Side-chain substitutions in a minibinder against a cupin domain-containing protein

The target is the (S)-ureidoglycine aminohydrolase cupin domain-containing protein from Gammaproteobacteria.

Target sequence: MIKIEKPDPKKLEEIKQWEVWEKEPCTFDHDQQKTESFYIIEGKASLSTDTGINVDISAGNLVTVESGQIVHWHVHETIKKHFRFYD

Starting binder sequence: MSVEEEFRRLAEEARRLVLERRFREAAEAYERAYDLLREFFSDPSKYQFVQDYLDYAKRAAEAIRRGEYEEAERLAEKYRGFVDYVIVAIEAKV

Folding the sequences together gives this model.
Amino acid sequence: MIKIEKPDPKKLEEIKQWEVWEKEPCTFDHDQQKTESFYIIEGKASLSTDTGINVDISAGNLVTVESGQIVHWHVHETIKKHFRFYD
Amino acid sequence: MSVEEEFRRLAEEARRLVLERRFREAAEAYERAYDLLREFFSDPSKYQFVQDYLDYAKRAAEAIRRGEYEEAERLAEKYRGFVDYVIVAIEAKV
């Protein structure tokens, strides 16, 4: 399951404390071993799974990817994101 | 100490040393982090973020040896988030 939402300002203040990651345009697969939430600061990407999920994400999206799936990333414009992993 | 604990310690030390401008010590920490991952992952090219970290650590140490300290600082900021991804890969392999 991949959930996309827009965080309210209180949640965004919490998110700004999370670590930052960035990746230039590319294609890669991520084996989602842990549930992850990430907030797109800038950039654009498409995510897909073998179960038929296909979504586009961009700046302002808070995305949650549940563990136990392989996520196929296509980064169209350099992604910068706040992220955290959950057990 | 587990591999993930040792890697996190070395990686955080390398970045801290760069920020403190203790560059020779930082290069040594990068080299130790590099060696630890190379020993643990027999084929790191199958682990995208592990390979990305290996490339980063090598480039950072090389930049330091050439006196390119601003490059080492830029790399450390750019790759700050990869540590957590490498940790997840280590934990998944265990």

All structures here are computed, and every effect on binding is predicted from those modelled interfaces rather than measured.

The first variant has glutamate in place of Lys78, which is expected to weaken the complex greatly relative to its parent, the starting design. From helix 4 of the binder, the lysine rests against the target's Glu22 and forms a salt bridge with its Glu24. The variant cannot be placed reliably on the target, plausibly because a carboxylate here would be repelled by both glutamates. Lys78 stays.

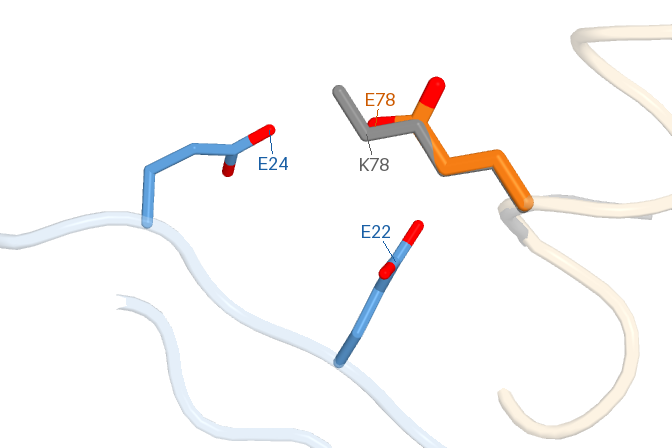
Glutamate in place of Lys78, overlaid on the parent's pose near target Glu22 and Glu24, with the old side chain gray, the new one orange and target residues blue. Each close-up shows one of several predicted models, with close polar atoms joined by dashes; the text counts only contacts that most of the models share.

Computed against the parent, methionine in place of Ala61 with lysine in place of Glu91 is strongly negative for binding. Ala61, in helix 3, has no persistent contact with the target, whereas Glu91, in helix 4, pairs with target Lys34. No dependable binding mode emerges. Setting lysine against lysine is the likelier cause, although the substitutions are not tested separately, and both are dropped.

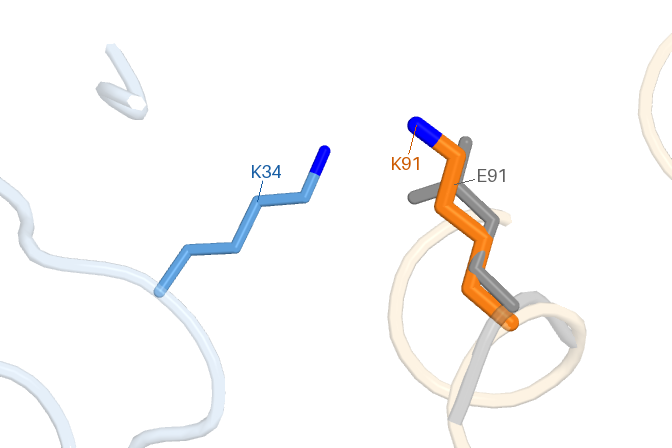
Lysine in place of Glu91, overlaid on the parent's pose beside target Lys34.

Once arginine stands in place of Phe82, predicted affinity is much lower. The phenylalanine, in helix 4, lies against target Trp21, and after the exchange the binder's position is uncertain. With its present neighbours, the site seems to tolerate the long, positive side chain poorly, and the parent is retained.

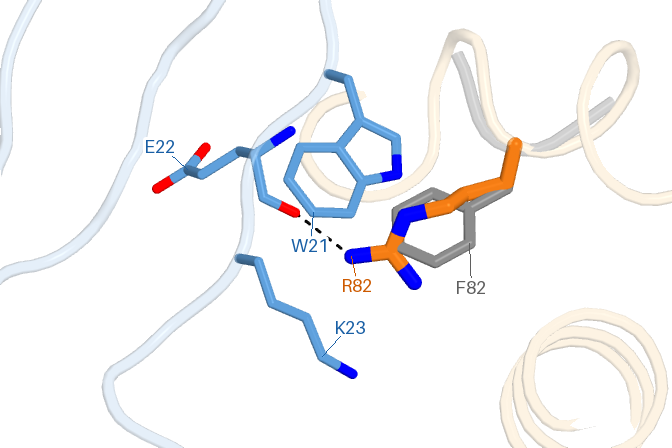
Arginine in place of Phe82, with target Trp21, Glu22 and Lys23.

Valine in place of Phe49, together with glutamine in place of Lys78, is predicted to render the binder far less potent. Phe49 reaches from helix 3 to the target's Trp21, Phe28 and His30, a group of rings that the short valine probably cannot span. Glutamine also lacks the charge for a salt bridge with target Glu24. The variant has no reliable placement, the loss cannot be assigned to either substitution, and neither is kept.

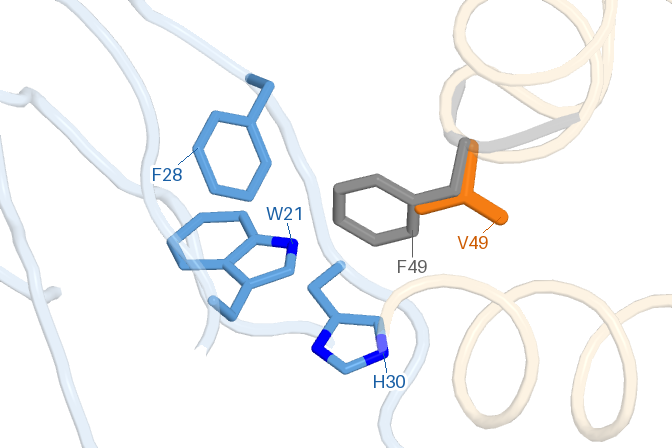
Valine in place of Phe49, overlaid on the parent's pose with target Trp21, Phe28 and His30.

Arginine in place of both Lys78 and Gly81 is expected to weaken the complex severely. Gly81, in helix 4, comes close enough to target Val20 for their backbones to hydrogen bond. The variant's structure on the target is unresolved. Since position 78 keeps its charge, crowding at position 81 is the more natural suspect, though this pair cannot establish it. The parent stands.

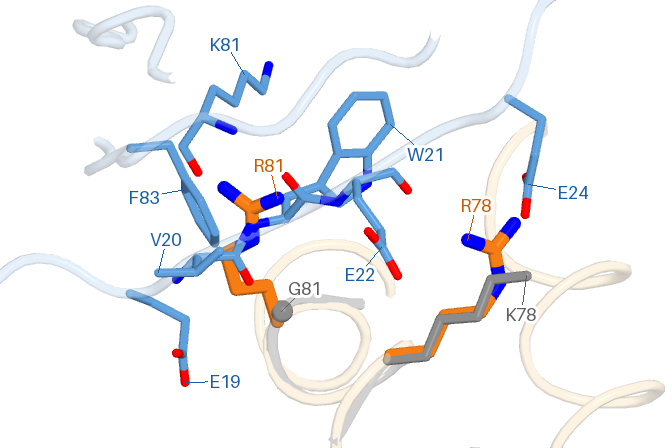
Arginines in place of Lys78 and Gly81, overlaid on the parent's pose with target residues including Val20, Trp21, Glu22 and Glu24.

For tyrosine in place of Lys78, the computed outcome is positive for binding. The salt bridge is gone, but the tyrosine lies against target Glu22 and Glu24 and hydrogen bonds to the backbone of the latter. Elsewhere, binder Arg80 shifts its packing from target Glu19 to Val20, and binder Asp84 loses touch with target Phe85. A broad ring bearing a hydroxyl appears to suit this acidic stretch better than a flexible cation. This variant becomes the parent.

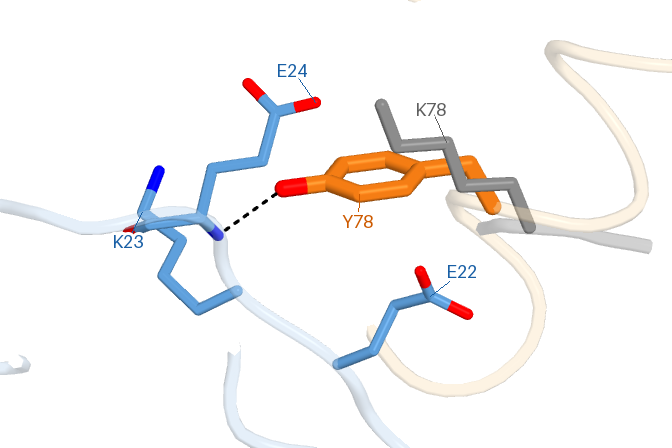
Tyrosine in place of Lys78, with target Glu22, Lys23 and Glu24.

With phenylalanine in place of Gln48 and arginine in place of Phe82, predicted affinity is higher. Position 48, in helix 3, trades a hydrogen bond to the backbone of target Asp29 for packing against target Phe28. Arg82 keeps the contact with target Trp21 and hydrogen bonds to the backbone of target Glu22, although it sits near the like charge of target Lys23. The binder's Tyr78, Asp84 and Tyr85 also gain packing with the target's Lys23, Phe85 and Glu36, respectively.

Arginine alone fares badly in the starting design, so its effect seems to depend on context, perhaps on support from Tyr78 or Phe48. Neither new substitution can be credited separately, and both are carried forward.

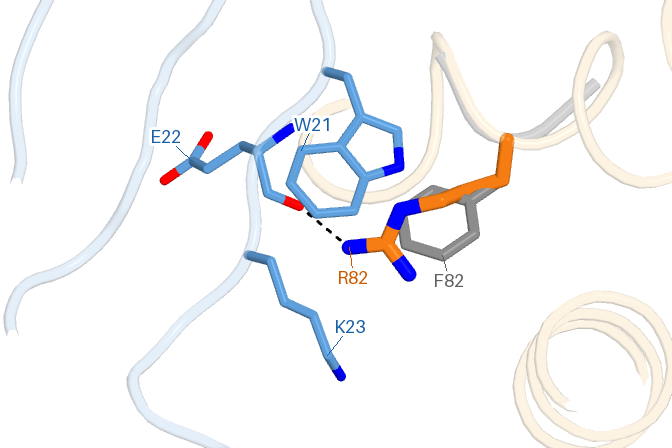
Arginine in place of Phe82 in the double variant, with target Trp21, Glu22 and Lys23.

Leucine in place of Ala92 may, as modelled, make the binder far less potent than the parent. Both side chains touch target Gln33 from the end of helix 4, so the contacts do not explain the loss. Limited room beside this target loop is one possibility. Alanine is kept.

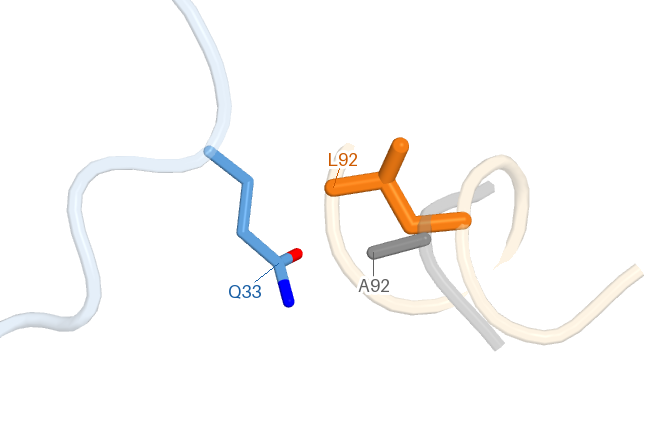
Leucine in place of Ala92, beside target Gln33.

Glutamate in place of Lys58 is expected to strengthen the complex. Neither residue at this helix 3 position makes lasting contact with the target, and the only change at the interface is that binder Asp84 again parts from target Phe85. The contacts offer no explanation, though an indirect effect of the reversed charge is conceivable. Glu58 passes into the parent.

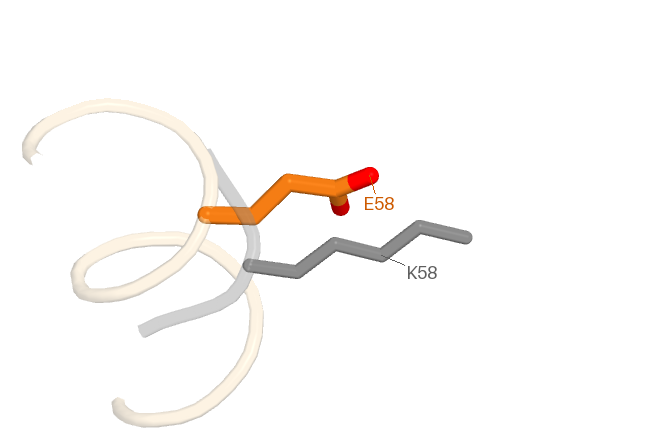
Glutamate in place of Lys58, with no target residue near enough to be drawn.

Compared with this parent, glutamate in place of Arg82 is computed to be positive for binding. The arginine's packing on target Trp21 and its bond to the backbone of target Glu22 give way to a hydrogen bond with Trp21 and a salt bridge with target Lys23. Binder Arg80 also gains a salt bridge to target Glu22. Turning repulsion from Lys23 into attraction probably accounts for much of the improvement, and Glu82 is adopted.

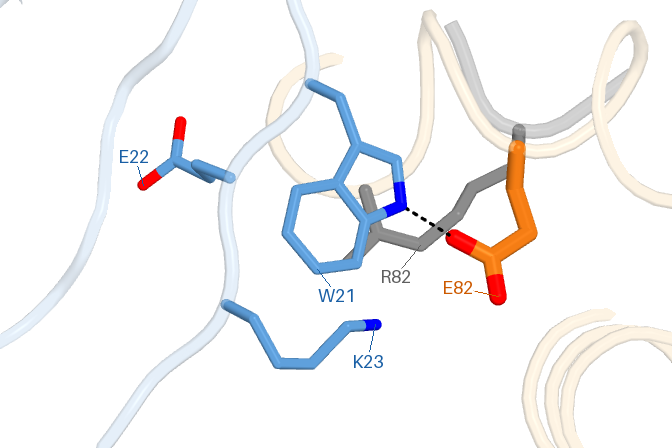
Glutamate in place of Arg82, with target Trp21, Glu22 and Lys23.

Once valine is in place of Ala92, modelled affinity is far lower. Valine meets target Gln33 just as alanine does, so again no lost contact accounts for the result. Taken with leucine, it suggests that larger, branched hydrophobic groups fit poorly beside this polar loop residue. The parent is unchanged.

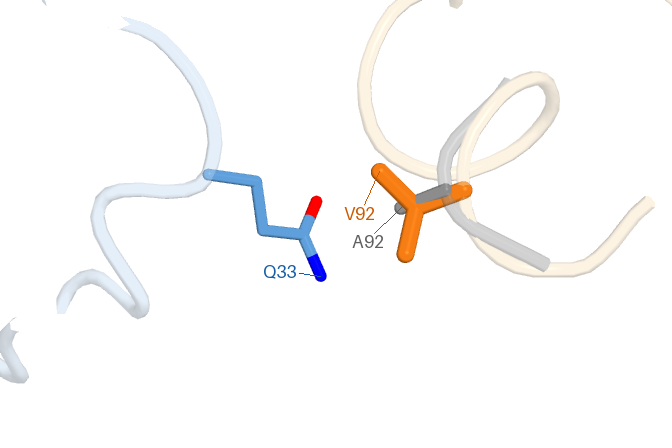
Valine in place of Ala92, beside target Gln33.

Alanine in place of Arg80 is predicted to leave the binder much less potent. The arginine, in helix 4, leans on target Val20 and pairs with target Glu22, whereas alanine makes no consistent contact. The hydrogen bond from binder Glu82 to target Trp21 disappears as well, suggesting that the long, charged side chain also steadies neighbouring interactions. Arg80 is retained.

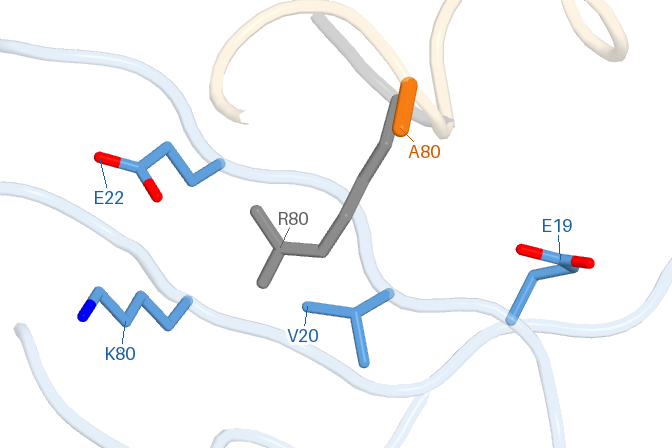
Alanine in place of binder Arg80, with the target's Glu19, Val20, Glu22 and Lys80.

Phenylalanine in place of Val88 is expected to weaken the complex greatly. The valine, in helix 4, nestles against target Lys34 and Phe85, and the variant yields no trustworthy arrangement of the two chains. The rigid ring is probably too large for this space, and it is not taken forward.

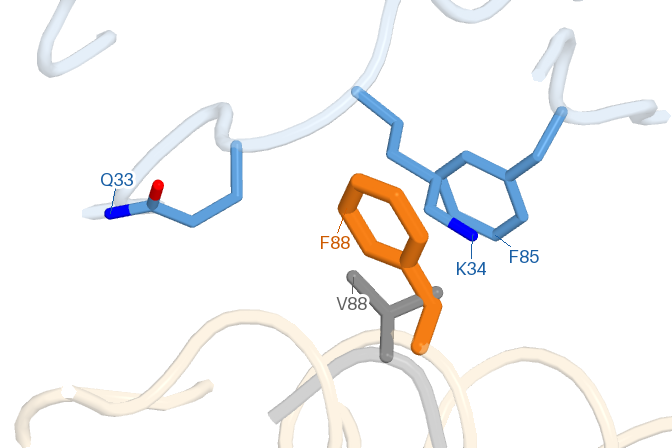
Phenylalanine in place of Val88, with target Gln33, Lys34 and Phe85.

The computed outcome of lysine in place of Glu82 with methionine in place of Val88 is strongly negative for binding. The variant cannot be positioned with confidence, so any explanation rests on the parent. Lysine would forfeit the salt bridge to target Lys23 and present a like charge, while the longer methionine might crowd target Lys34 and Phe85. Either or both could be responsible, and both are discarded.

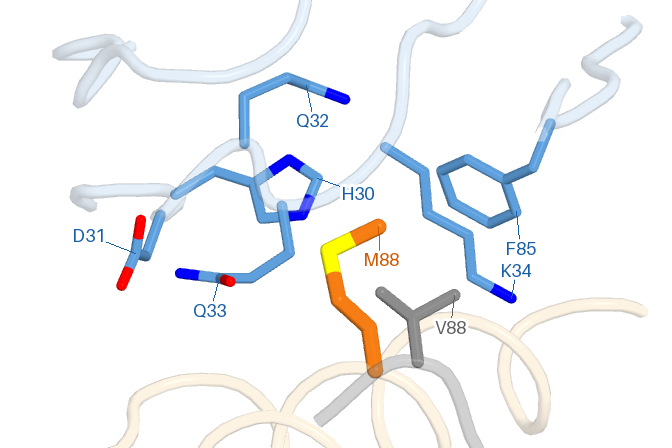
Methionine in place of Val88, with target residues including His30, Gln33, Lys34 and Phe85.

With glutamate in place of Asp84, predicted affinity is essentially unchanged. Either acid rests against target Phe83 from helix 4, and the extra methylene group apparently adds nothing useful. The parent keeps aspartate.

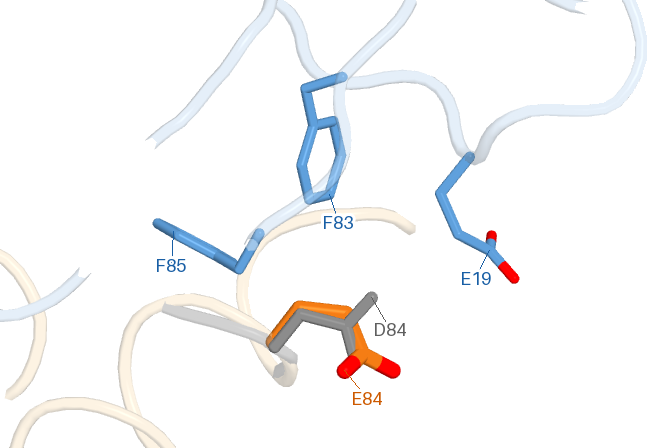
Glutamate in place of Asp84, with target Glu19, Phe83 and Phe85.

Asparagine in place of Val88 may, by prediction, leave the binder about as potent as the parent. It preserves the packing against target Lys34 and Phe85 and adds a hydrogen bond to the lysine, whose benefit may be offset by the cost of removing water from the amide. Compact size thus seems to matter more here than hydrophobicity. Valine remains.

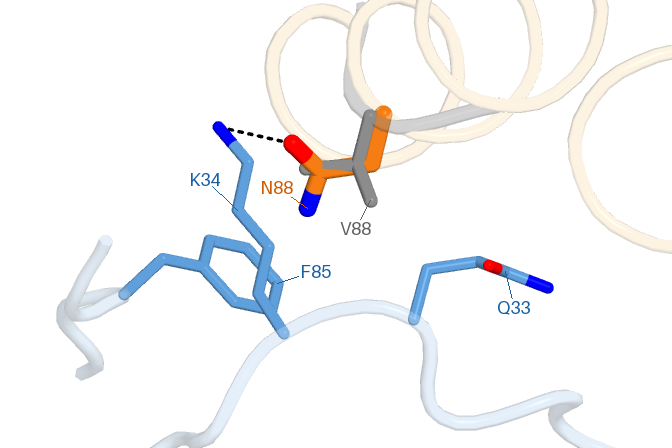
Asparagine in place of Val88, with target Gln33, Lys34 and Phe85.

Alanine in place of Gly81 is expected to weaken the complex. The alanine touches target Trp21 and Phe83, but the backbone hydrogen bond to target Val20 is lost. Even a methyl group appears to hold the helix away from the target strand, at a cost that the new packing does not repay. Glycine is kept.

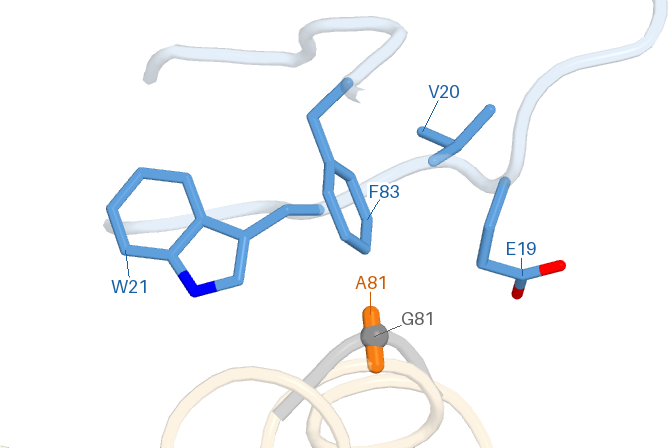
Alanine in place of Gly81, with target Glu19, Val20, Trp21 and Phe83.

Computed against the parent, lysine in place of Phe48 is strongly negative for binding. Lysine still reaches target Phe28, so the difference presumably lies in the quality of the contact, a flexible, charged chain being a poorer partner for an aromatic ring than another ring is. Phe48 stays.

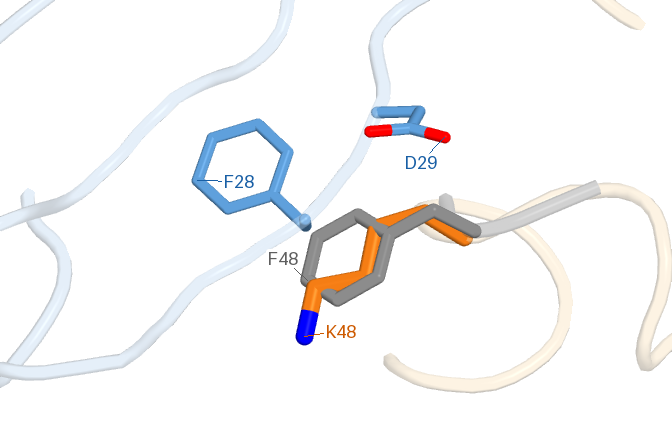
Lysine in place of Phe48, with target Phe28 and Asp29.

The best design overall therefore has phenylalanine in place of Gln48, glutamate in place of Lys58, tyrosine in place of Lys78 and glutamate in place of Phe82. It is predicted to bind far better than the starting design, and its interface is modelled with confidence.

Final binder sequence: MSVEEEFRRLAEEARRLVLERRFREAAEAYERAYDLLREFFSDPSKYFFVQDYLDYAERAAEAIRRGEYEEAERLAEYYRGEVDYVIVAIEAKV

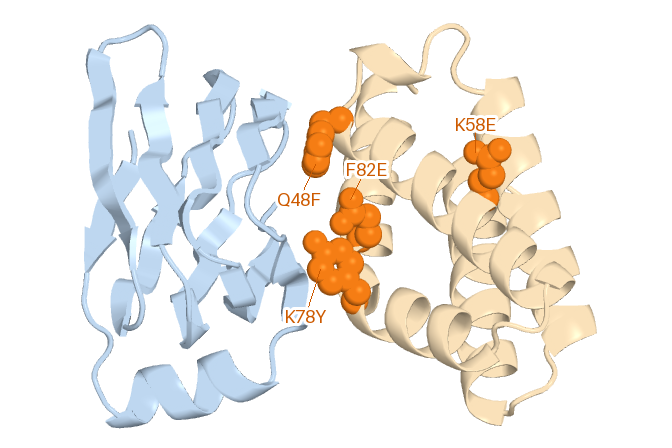
The whole final complex, with the target pale blue, the binder pale orange and the side chains that differ from the start as orange spheres.

The predictions favor a binder that meets this target's aromatic residues with rings of its own, presented from helices 3 and 4. Binder Phe48 covers target Phe28, and binder Phe49 lies against target Trp21, Phe28 and His30. Binder Tyr85, which is never varied, contacts the target's Trp21, His30, Phe83 and Phe85 and hydrogen bonds to its Glu36 and Lys81.

Along the target's stretch from Val20 to Glu24, they favor tyrosine at binder position 78 for packing and a hydrogen bond to the backbone, glycine at 81 for close approach, and complementary charges. Binder Arg80 pairs with target Glu22, and binder Asp52 and Glu82 with target Lys23, while further along helix 4 Glu91 pairs with target Lys34. Binder position 84 accepts either acid, 88 suits a compact valine or asparagine, and 92 does best with alanine. Glutamate at 58 is favored without any evident contact. The changes to avoid, on these predictions, are an acid at 78, a positive charge at 82 and probably at 91, loss of the ring at 48 and possibly at 49, truncation of Arg80, and added bulk at 81, 88 or 92.